# Reshaping a minibinder against a Granulicella cupin

A phenylalanine juts from a helix of the target, a cupin domain-containing protein from Granulicella. It shares the site with a tryptophan, prolines and several charged side chains.

Target sequence: MTADEVKKLLSLQPHPREGGWYVRTWKAPEWVAVDERYDGPRRTSTAIYYLLEPATFSEMHTLQSDEIFHHYLGDAVEMLQLFANGSTQVTVIGKDIAAGQKLQHVVQRGVWQGSRLLKPAGWALLGCTVSPGFEFVDYQDASAEELIAKWPGEAERVRALTNR

Starting binder, 68 residues: NSFEEKKKEYKEALKEAKRYIKKHKGFSTPKAAKYFEKFLYKNYKDPYFDDDDLEDILDAFIYLYKKQ

A model of the two together, with the target as the first chain:
């Protein structure tokens, strides 16, 4: 099964901001009372399919809500996280649990995150759930320069995972 | 930065929805939603927003309208 077949079968479309291919699969009917961190109401949860290929990456960004990644199909994904305390983390999301890859991984709100295929070949299909539900105003990107200024030890990964 | 400008426009659309709710409490929910939907598609129709983004703005308006 090829990435193009997956895109067609799941009706994936290019992500307007982050990169890769996605489709929203769940928008909860219920709303949650949110605090002033949000500028309006939010659904209790939203979910997407998210596909990465060698030519694409999930650009470095942060969200106002927690996000859970689920590995569904294909190859392993490498995620970079940058934390407010100055620390960093690299996580491999994939099916090889014996090697320590994660089938499920949480990114807490406010943590900078970016992802690409672990190897420059194949494809990966992830599920991403966000709670409170995702709205585009919750998404914040940054330039490589902005992120490297705060996390200089990750300069090479940051450059590989930014569009500006 | 066009993305930051679009986020600002969305926030202003929600503020306008709140003002509209306060001003037009006599409308049925379907009528108010239809009016706001026309406003959104007239003012925020461009390639930077997808259909999910616009639907989310409308749904937030309907929720706020019912909650008042």
């Amino acid at each position: 099964m090829t990435a193009d077949e997956v895109k067609k079968l799941l009706s994936l479309q290019p992500h307007p901001r982050e990169g890769g291919w996605y489709v929203r699969t769940w928008k909860a009917p219920e709303w949650v009372a949110v605090d002033e961190r949000y500028d309006g109401p939010r659904r209790t949860s939203t979910a997407i399919y998210y596909l990465l290929e060698p030519a694409t990456f999930s650009e470095m960004h942060t969200l106002q809500s927690d996000e859970i990644f689920h590995h569904y199909l294909g190859d392993a994904v490498e995620m970079l996280q940058l934390f407010a305390n100055g620390s960093t983390q690299v996580t491999v999301i994939g099916k090889d649990i014996a090697a320590g890859q994660k089938l499920q991984h949480v990114v807490q709100r406010g943590v900078w995150q970016g992802s690409r295929l672990l190897k420059p070949a194949g494809w990966a299909l992830l599920g991403c759930t966000v709670s409170p539900g995702f709205e585009f105003v919750d998404y914040q990107d940054a330039s490589a320069e902005e992120l490297i200024a705060k996390w200089p030890g990750e300069a090479e990964r940051v450059r590989a995972l930014t569009n500006r | 930065n066009s993305f930051e400008e679009k986020k600002k426009e969305y926030k202003e659309a929600l503020k306008e929805a709140k003002r509209y709710i306060k001003k037009h409490k006599g409308f049925s929910t379907p009528k108010a939603a239809k009016y706001f939907e026309k406003f959104l598609y007239k003012n925020y129709k461009d390639p930077y927003f997808d259909d999910d983004d616009l639907e989310d703005i409308l749904d937030a308006f309907i929720y706020l309208y019912k909650k008042q």

All structures and binding outcomes here come from computation, with nothing measured at the bench.

At the start, the binder's first helix sets Phe3, Lys7 and Tyr10 against target Phe136. Its third helix turns a row of acidic residues toward target Arg24, Lys27 and Arg43, then covers the target's Trp31 and Pro41 patch with Ala60, Tyr63 and Leu64. Every change is to the binder, and each variant is compared with the best so far, the working design.

## Tyr10 to Trp, Asp50 to Phe

With Tyr10 changed to Trp and Asp50 to Phe, predicted affinity stays about level. Trp10 packs against target Asp39, Glu135 and Val137, but gives up the tyrosine's hydrogen bond to Glu135 and its contact with Phe136. Loop residue 50 trades a hydrogen bond to target Tyr22 for packing against Pro16 and Phe136. Gains and losses may cancel, and neither change is kept.

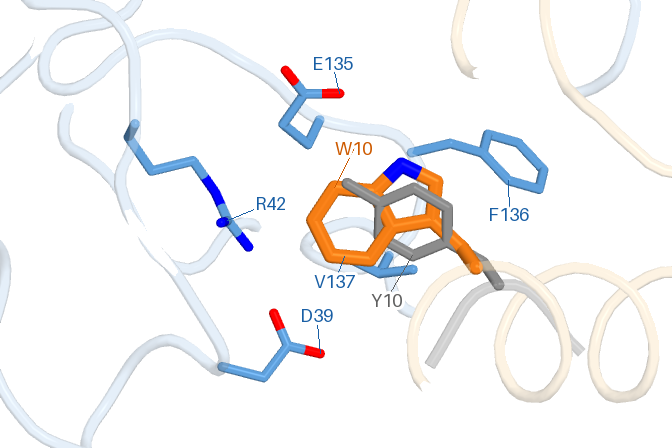
Tyr10 to Trp, with the old side chain gray, the new one orange, and target residues including Asp39, Glu135 and Phe136 blue. In every panel, a dashed line is a polar contact in that particular model; a bond that most other predictions lack is treated as absent in the text.

## Asn1 to Asp, Asp52 to Glu

In the variant with Asn1 to Asp and Asp52 to Glu, the binder's predicted hold is stronger. Residue 1, previously without a steady partner, forms a salt bridge with target Arg17, while binder Asp53 loses its own. Glu52 preserves the bridge to target Arg24. The new terminal pairing may help, though the changes cannot be separated. Both carry forward.

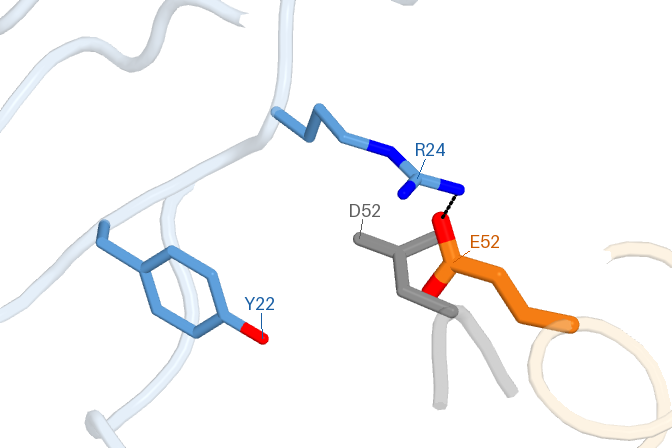
Asp52 to Glu beside target Tyr22 and Arg24.

## Lys11 to Met, Lys18 to Arg, Tyr63 to Arg

What Lys11 to Met, Lys18 to Arg and Tyr63 to Arg produce is far weaker predicted binding. Previously, Lys11 touched target Val137, Lys18 hydrogen-bonded to the backbone of target Asp39, and Tyr63 covered target Trp31 and Pro41. The variant cannot be placed reliably, so a charge clashing with that nonpolar patch is only a guess. The working design stands.

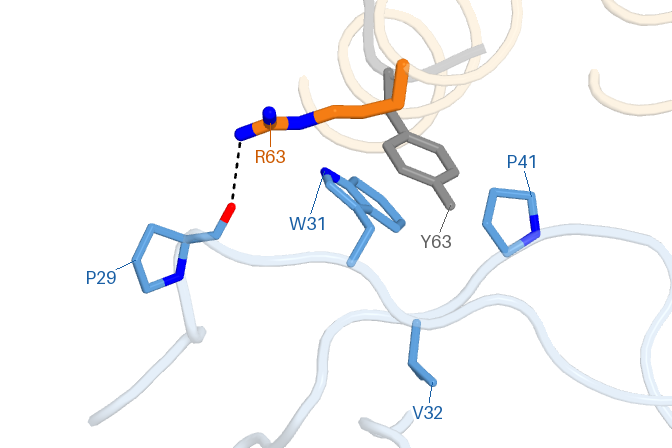
Tyr63 to Arg near target Trp31 and Pro41.

## Lys11 to Arg, Asp50 to Ser, Asp59 to Glu

The binder is modified through Lys11 to Arg, Asp50 to Ser and Asp59 to Glu, and its computed affinity rises. Residue 11 moves from target Val137 to a salt bridge with Asp39. Glu59 leaves target Trp31 but still pairs with Lys27 and Arg43, perhaps more comfortably with its longer reach. Residue 50 has no steady contact either way. All three are kept.

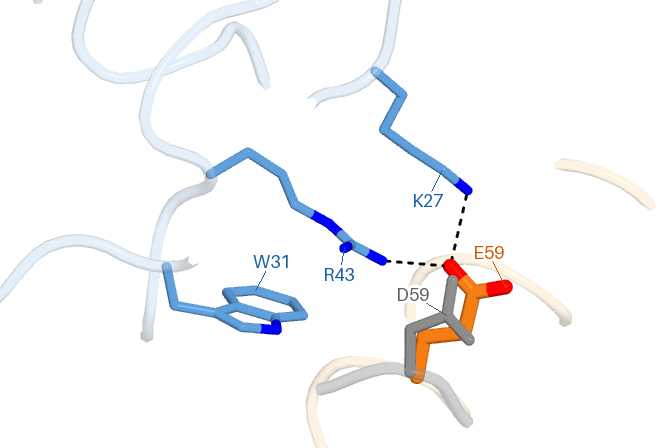
Asp59 to Glu among target Lys27, Trp31 and Arg43.

## Lys6 to Tyr, Lys7 to Ile, Tyr63 to Met

Lys6 to Tyr, Lys7 to Ile and Tyr63 to Met are predicted to impair binding severely. Both lysines lay against target Phe136, and Lys7 hydrogen-bonded to the backbone of target Tyr139, which an isoleucine side chain cannot do. The ring over target Trp31 goes too. No dependable bound arrangement emerges, and the variant is dropped.

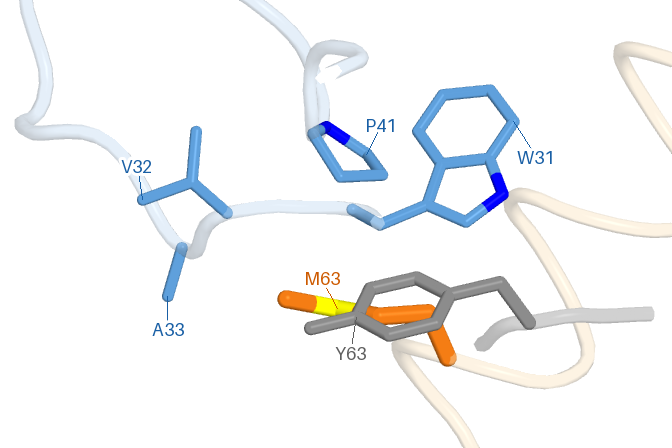
Tyr63 to Met near target Trp31, Val32, Ala33 and Pro41.

## Asp1 to Glu, Arg11 to His

With Asp1 changed to Glu and Arg11 to His, affinity is expected to decrease. Glu1 loses the salt bridge to target Arg17 despite having the same charge. His11 still touches target Asp39, but a hydrogen bond replaces the salt bridge. Weaker charge pairing plausibly explains the decline, and neither change stays.

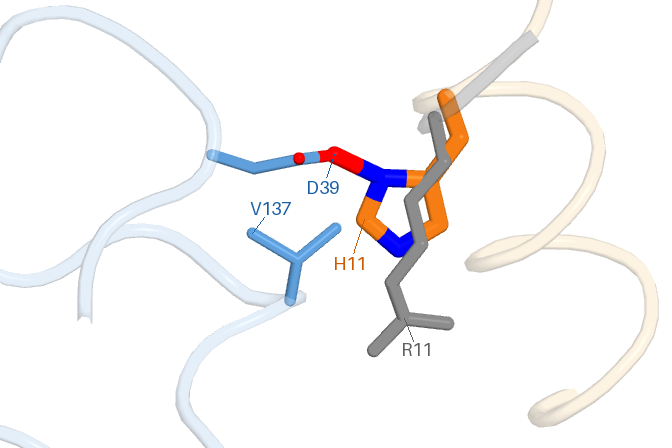
Arg11 to His beside target Asp39 and Val137.

## Tyr63 to Met, Leu64 to Ile

In the variant with Tyr63 to Met and Leu64 to Ile, the modelled hold is much weaker. Met63 still meets target Trp31 and Pro41, and Ile64 still meets Pro41, so the contacts do not explain the drop. Losing a flat ring, or putting a beta-branched residue in a helix, could matter. The pair is discarded.

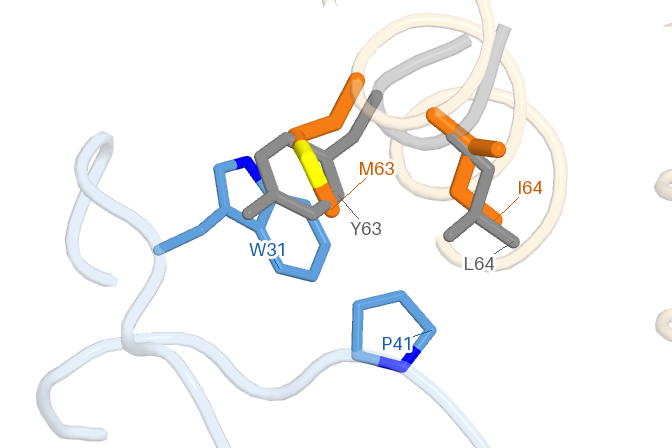
Tyr63 to Met and Leu64 to Ile against target Trp31 and Pro41.

## Phe3 to Leu, Lys7 to Met, Asp53 to Asn

What Phe3 to Leu, Lys7 to Met and Asp53 to Asn yield is a large predicted loss of binding. All three original residues touched target Phe136, with Phe3 also reaching Arg17 and Tyr139. The new placement is uncertain, but removing both the ring and the lysine's hydrogen bond may loosen the first helix's grip. None is retained.

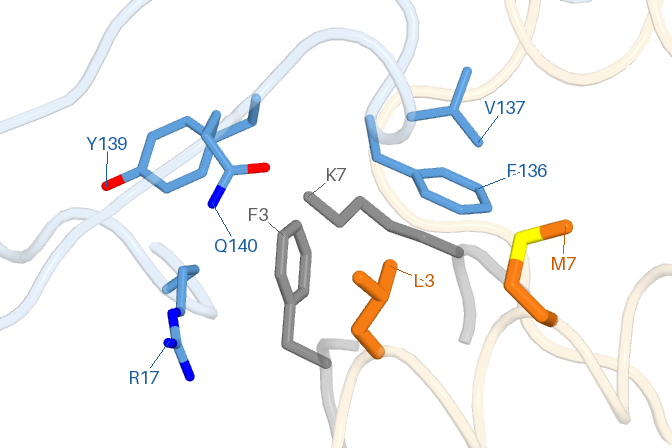
Lys7 to Met and Phe3 to Leu, overlaid on the earlier design's pose, near target Arg17, Phe136 and Tyr139.

## Ser2 to Lys, Ala60 to Lys

The binder takes on Ser2 to Lys and Ala60 to Lys, and its predicted affinity rises. Residue 2 has no steady partner before or after. Lys60 keeps alanine's packing against target Trp31 and Pro41, adding a hydrogen bond to the Pro41 backbone and a salt bridge with Glu135. These may outweigh the nearby positive charge of target Arg42 and the loss of binder Arg11's bridge to Asp39. Both changes enter the working design.

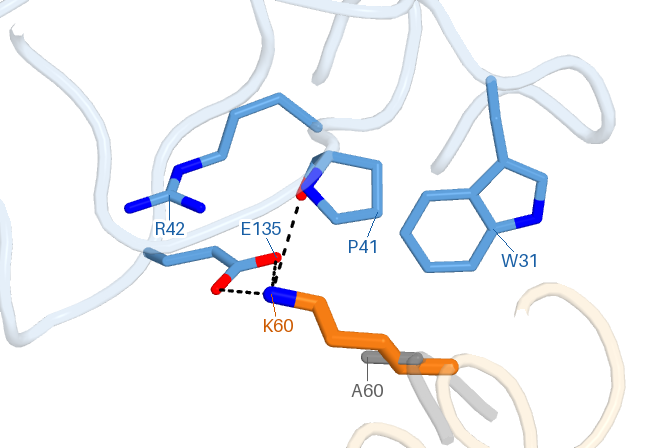
Ala60 to Lys among target Trp31, Pro41, Arg42 and Glu135.

## Tyr10 to Gln, Glu59 to Ala, Tyr63 to Glu

Tyr10 to Gln, Glu59 to Ala and Tyr63 to Glu are expected to impair binding greatly. Gln10 only grazes target Phe136 and Val137 and lacks the hydrogen bond to Glu135. Ala59 forfeits the bridges to target Lys27 and Arg43, while Glu63 brings a charge onto Trp31 and Pro41. Any of these could contribute, and all are set aside.

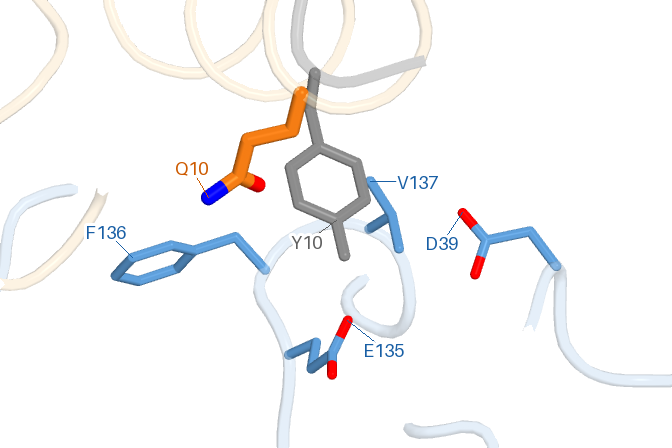
Tyr10 to Gln beside target Glu135, Phe136 and Val137.

## Tyr10 to Asn, Leu14 to Lys, Lys60 to Met

Given Tyr10 to Asn, Leu14 to Lys and Lys60 to Met, affinity is predicted to decrease. The short Asn10 retains only target Val137. Met60 preserves the packing but none of lysine's polar bonds. Lys14 bridges to target Asp39 and Glu135, where leucine scarcely brushed Asp39, yet it sits near Arg42 and apparently cannot compensate. The working design is unchanged.

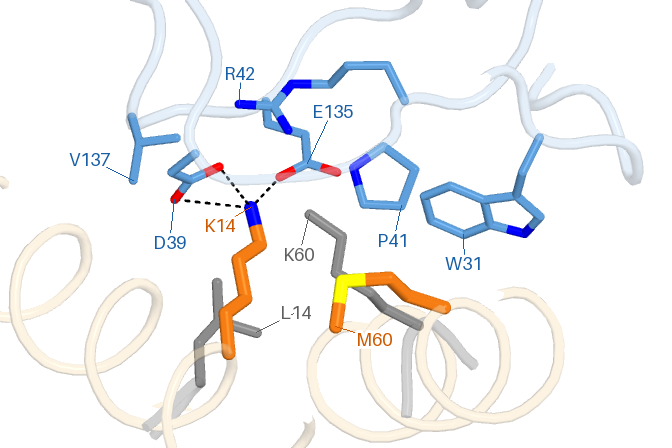
Lys60 to Met and Leu14 to Lys near target Trp31, Asp39, Arg42 and Glu135.

## Phe49 to Thr, Tyr63 to Phe

In the variant with Phe49 to Thr and Tyr63 to Phe, the computed hold is far weaker. The loop loses a ring that rested on target Phe136, while residue 63, formerly over Trp31 and Pro41, loses just a hydroxyl. Without a trustworthy bound structure, neither can be singled out. Both are dropped.

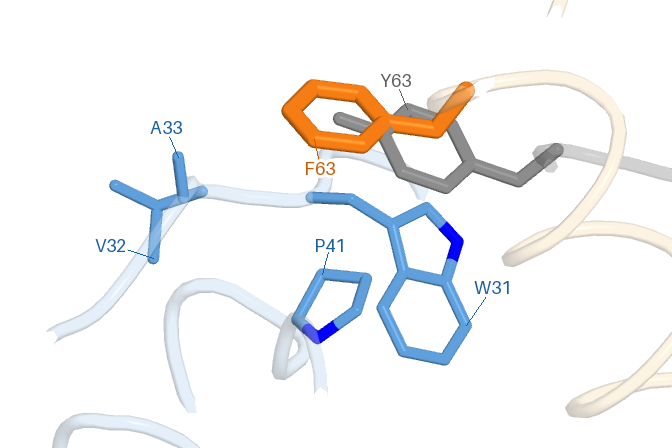
Tyr63 to Phe near target Trp31, Ala33 and Pro41.

## Phe3 to Ile, Glu52 to Asn

What Phe3 to Ile and Glu52 to Asn produce is weaker modelled binding. Ile3 keeps target Arg17 and Tyr139 but misses Phe136. Asn52 hydrogen-bonds to target Tyr22 at the cost of the salt bridge with Arg24, and binder Asp1 loses its bridge too. Reduced packing and charge pairing may both count. The variant is not kept.

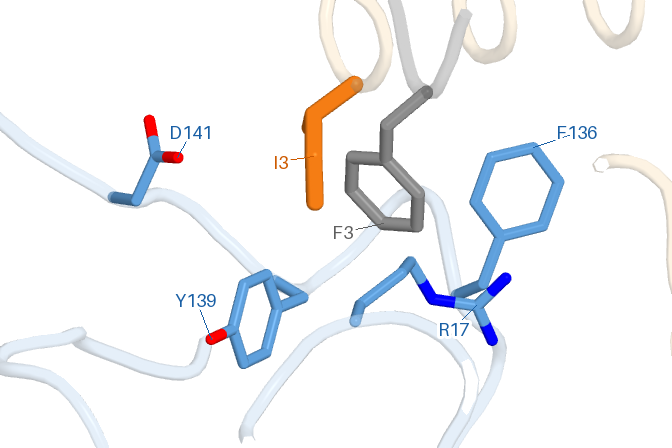
Phe3 to Ile among target Arg17, Phe136 and Tyr139.

## Asp56 to Trp, Glu59 to Tyr

The binder is altered through Asp56 to Trp and Glu59 to Tyr, and its predicted affinity falls steeply. In the working design, these third-helix acids share target Lys27, with Asp56 also bridging to target Arg24 and Glu59 to target Arg43. The variant finds no reliable position on the target. Bulky, neutral rings cannot form salt bridges and presumably suit this basic surface poorly, so the acids remain.

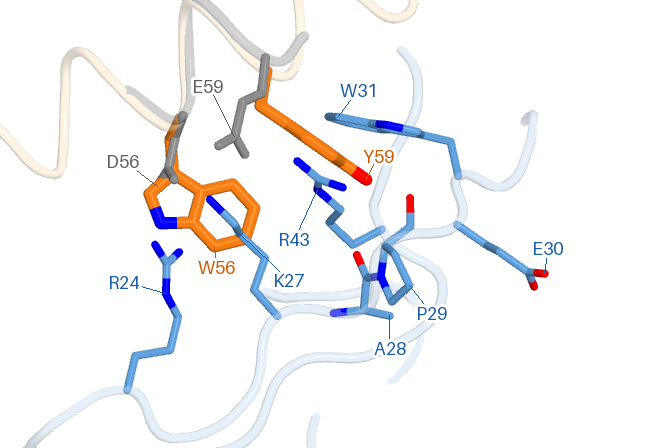
Glu59 to Tyr and Asp56 to Trp, overlaid on the earlier design's pose, near target Arg24, Lys27, Trp31 and Arg43.

## Glu37 to Lys, Glu52 to Asp

Glu37 to Lys and Glu52 to Asp are predicted to make little difference to binding. Residue 37, on the second helix, has no steady target contact in either form. The shorter Asp52 loses the glutamate's packing and salt bridge with target Arg24, which suggests that this pairing is dispensable here. The working design keeps both glutamates.

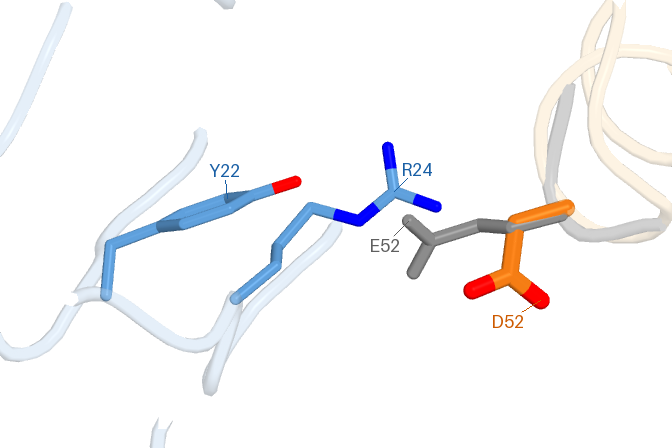
Glu52 to Asp beside target Tyr22 and Arg24.

## Phe49 to Val, Leu64 to Phe

With Phe49 changed to Val and Leu64 to Phe, affinity is expected to decrease sharply. Val49 no longer reaches target Phe136, while Phe64 rests on target Pro41 as leucine did. The third helix also rearranges its salt bridges: Asp56 loses target Arg24, and Glu59 cedes target Lys27 to binder Glu52. The smaller loop residue or the larger ring may shift how the binder sits. Neither change is adopted.

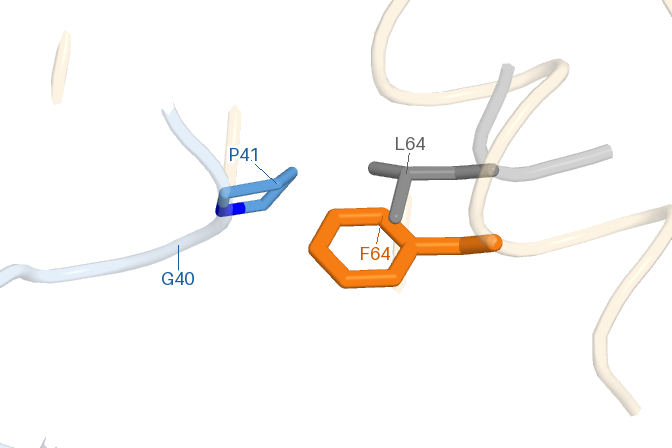
Leu64 to Phe beside target Gly40 and Pro41.

## Glu9 to Lys, Tyr10 to Leu

In the variant with Glu9 to Lys and Tyr10 to Leu, the binder's modelled hold is stronger. Residue 9 has no steady partner in either form. Leu10 gives up the hydrogen bond to target Glu135 but still packs against both Phe136 and Val137, which Trp, Gln and Asn failed to do. A compact nonpolar side chain may therefore suit this spot, although the lysine could contribute indirectly. Elsewhere, binder Phe3 gains target Pro16, binder Glu55 and Asp56 gain bridges to target Lys27 and Arg43 respectively, and binder Phe49 leaves Phe136. Both changes carry forward.

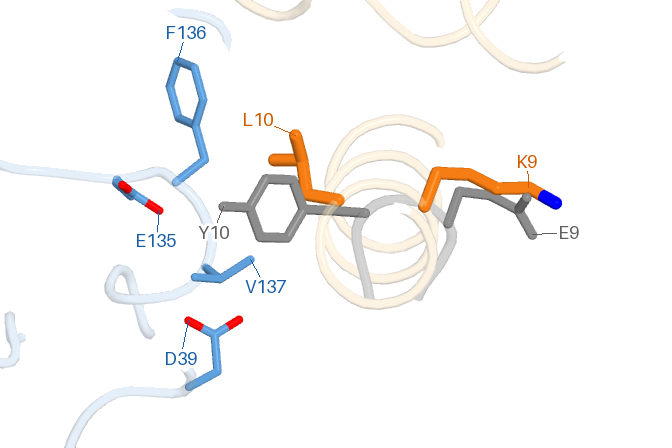
Tyr10 to Leu and Glu9 to Lys, shown with target Asp39, Glu135, Phe136 and Val137.

## The final design

This last variant is the best overall, with a confidently modelled interface and far better predicted binding than the starting binder. It carries Asn1 to Asp, Ser2 to Lys, Glu9 to Lys, Tyr10 to Leu, Lys11 to Arg, Asp50 to Ser, Asp52 to Glu, Asp59 to Glu and Ala60 to Lys.

Final sequence: DKFEEKKKKLREALKEAKRYIKKHKGFSTPKAAKYFEKFLYKNYKDPYFSDEDLEDILEKFIYLYKKQ

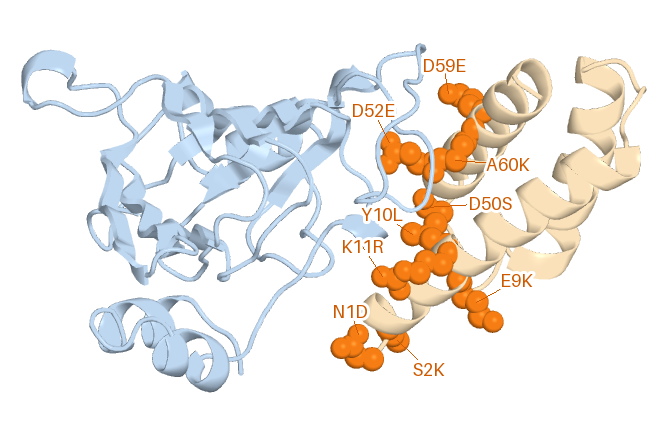
The whole final complex, with the target pale blue, the binder pale orange, and side chains that differ from the start as orange spheres.

## What this target wants from a binder

The predictions favor two packed patches joined by a run of salt bridges, though changes always come in groups here and each position's role is inferred. Around target Phe136 and Val137, they favor a phenylalanine at binder position 3, a leucine at 10, and lysines at 6 and 7, the latter also hydrogen-bonding to the backbone of target Tyr139. An aspartate at position 1 pairs with target Arg17.

Facing target Arg24, Lys27 and Arg43, the predictions favor acids, especially at binder positions 56 and 59, while 52 accepts either Asp or Glu. Over target Trp31 and Pro41, they favor binder Tyr63 and Leu64, with a lysine at 60 that packs there while reaching target Glu135.

The changes to avoid, on this evidence, are aliphatic replacements for binder Phe3 or Lys7, polar amides at 10, and neutral residues at 56 and 59. Every variant that replaces binder Tyr63, Leu64 or Phe49 is predicted to bind far more weakly, so these are best left in place, even though Phe49 has no steady target contact in the final design.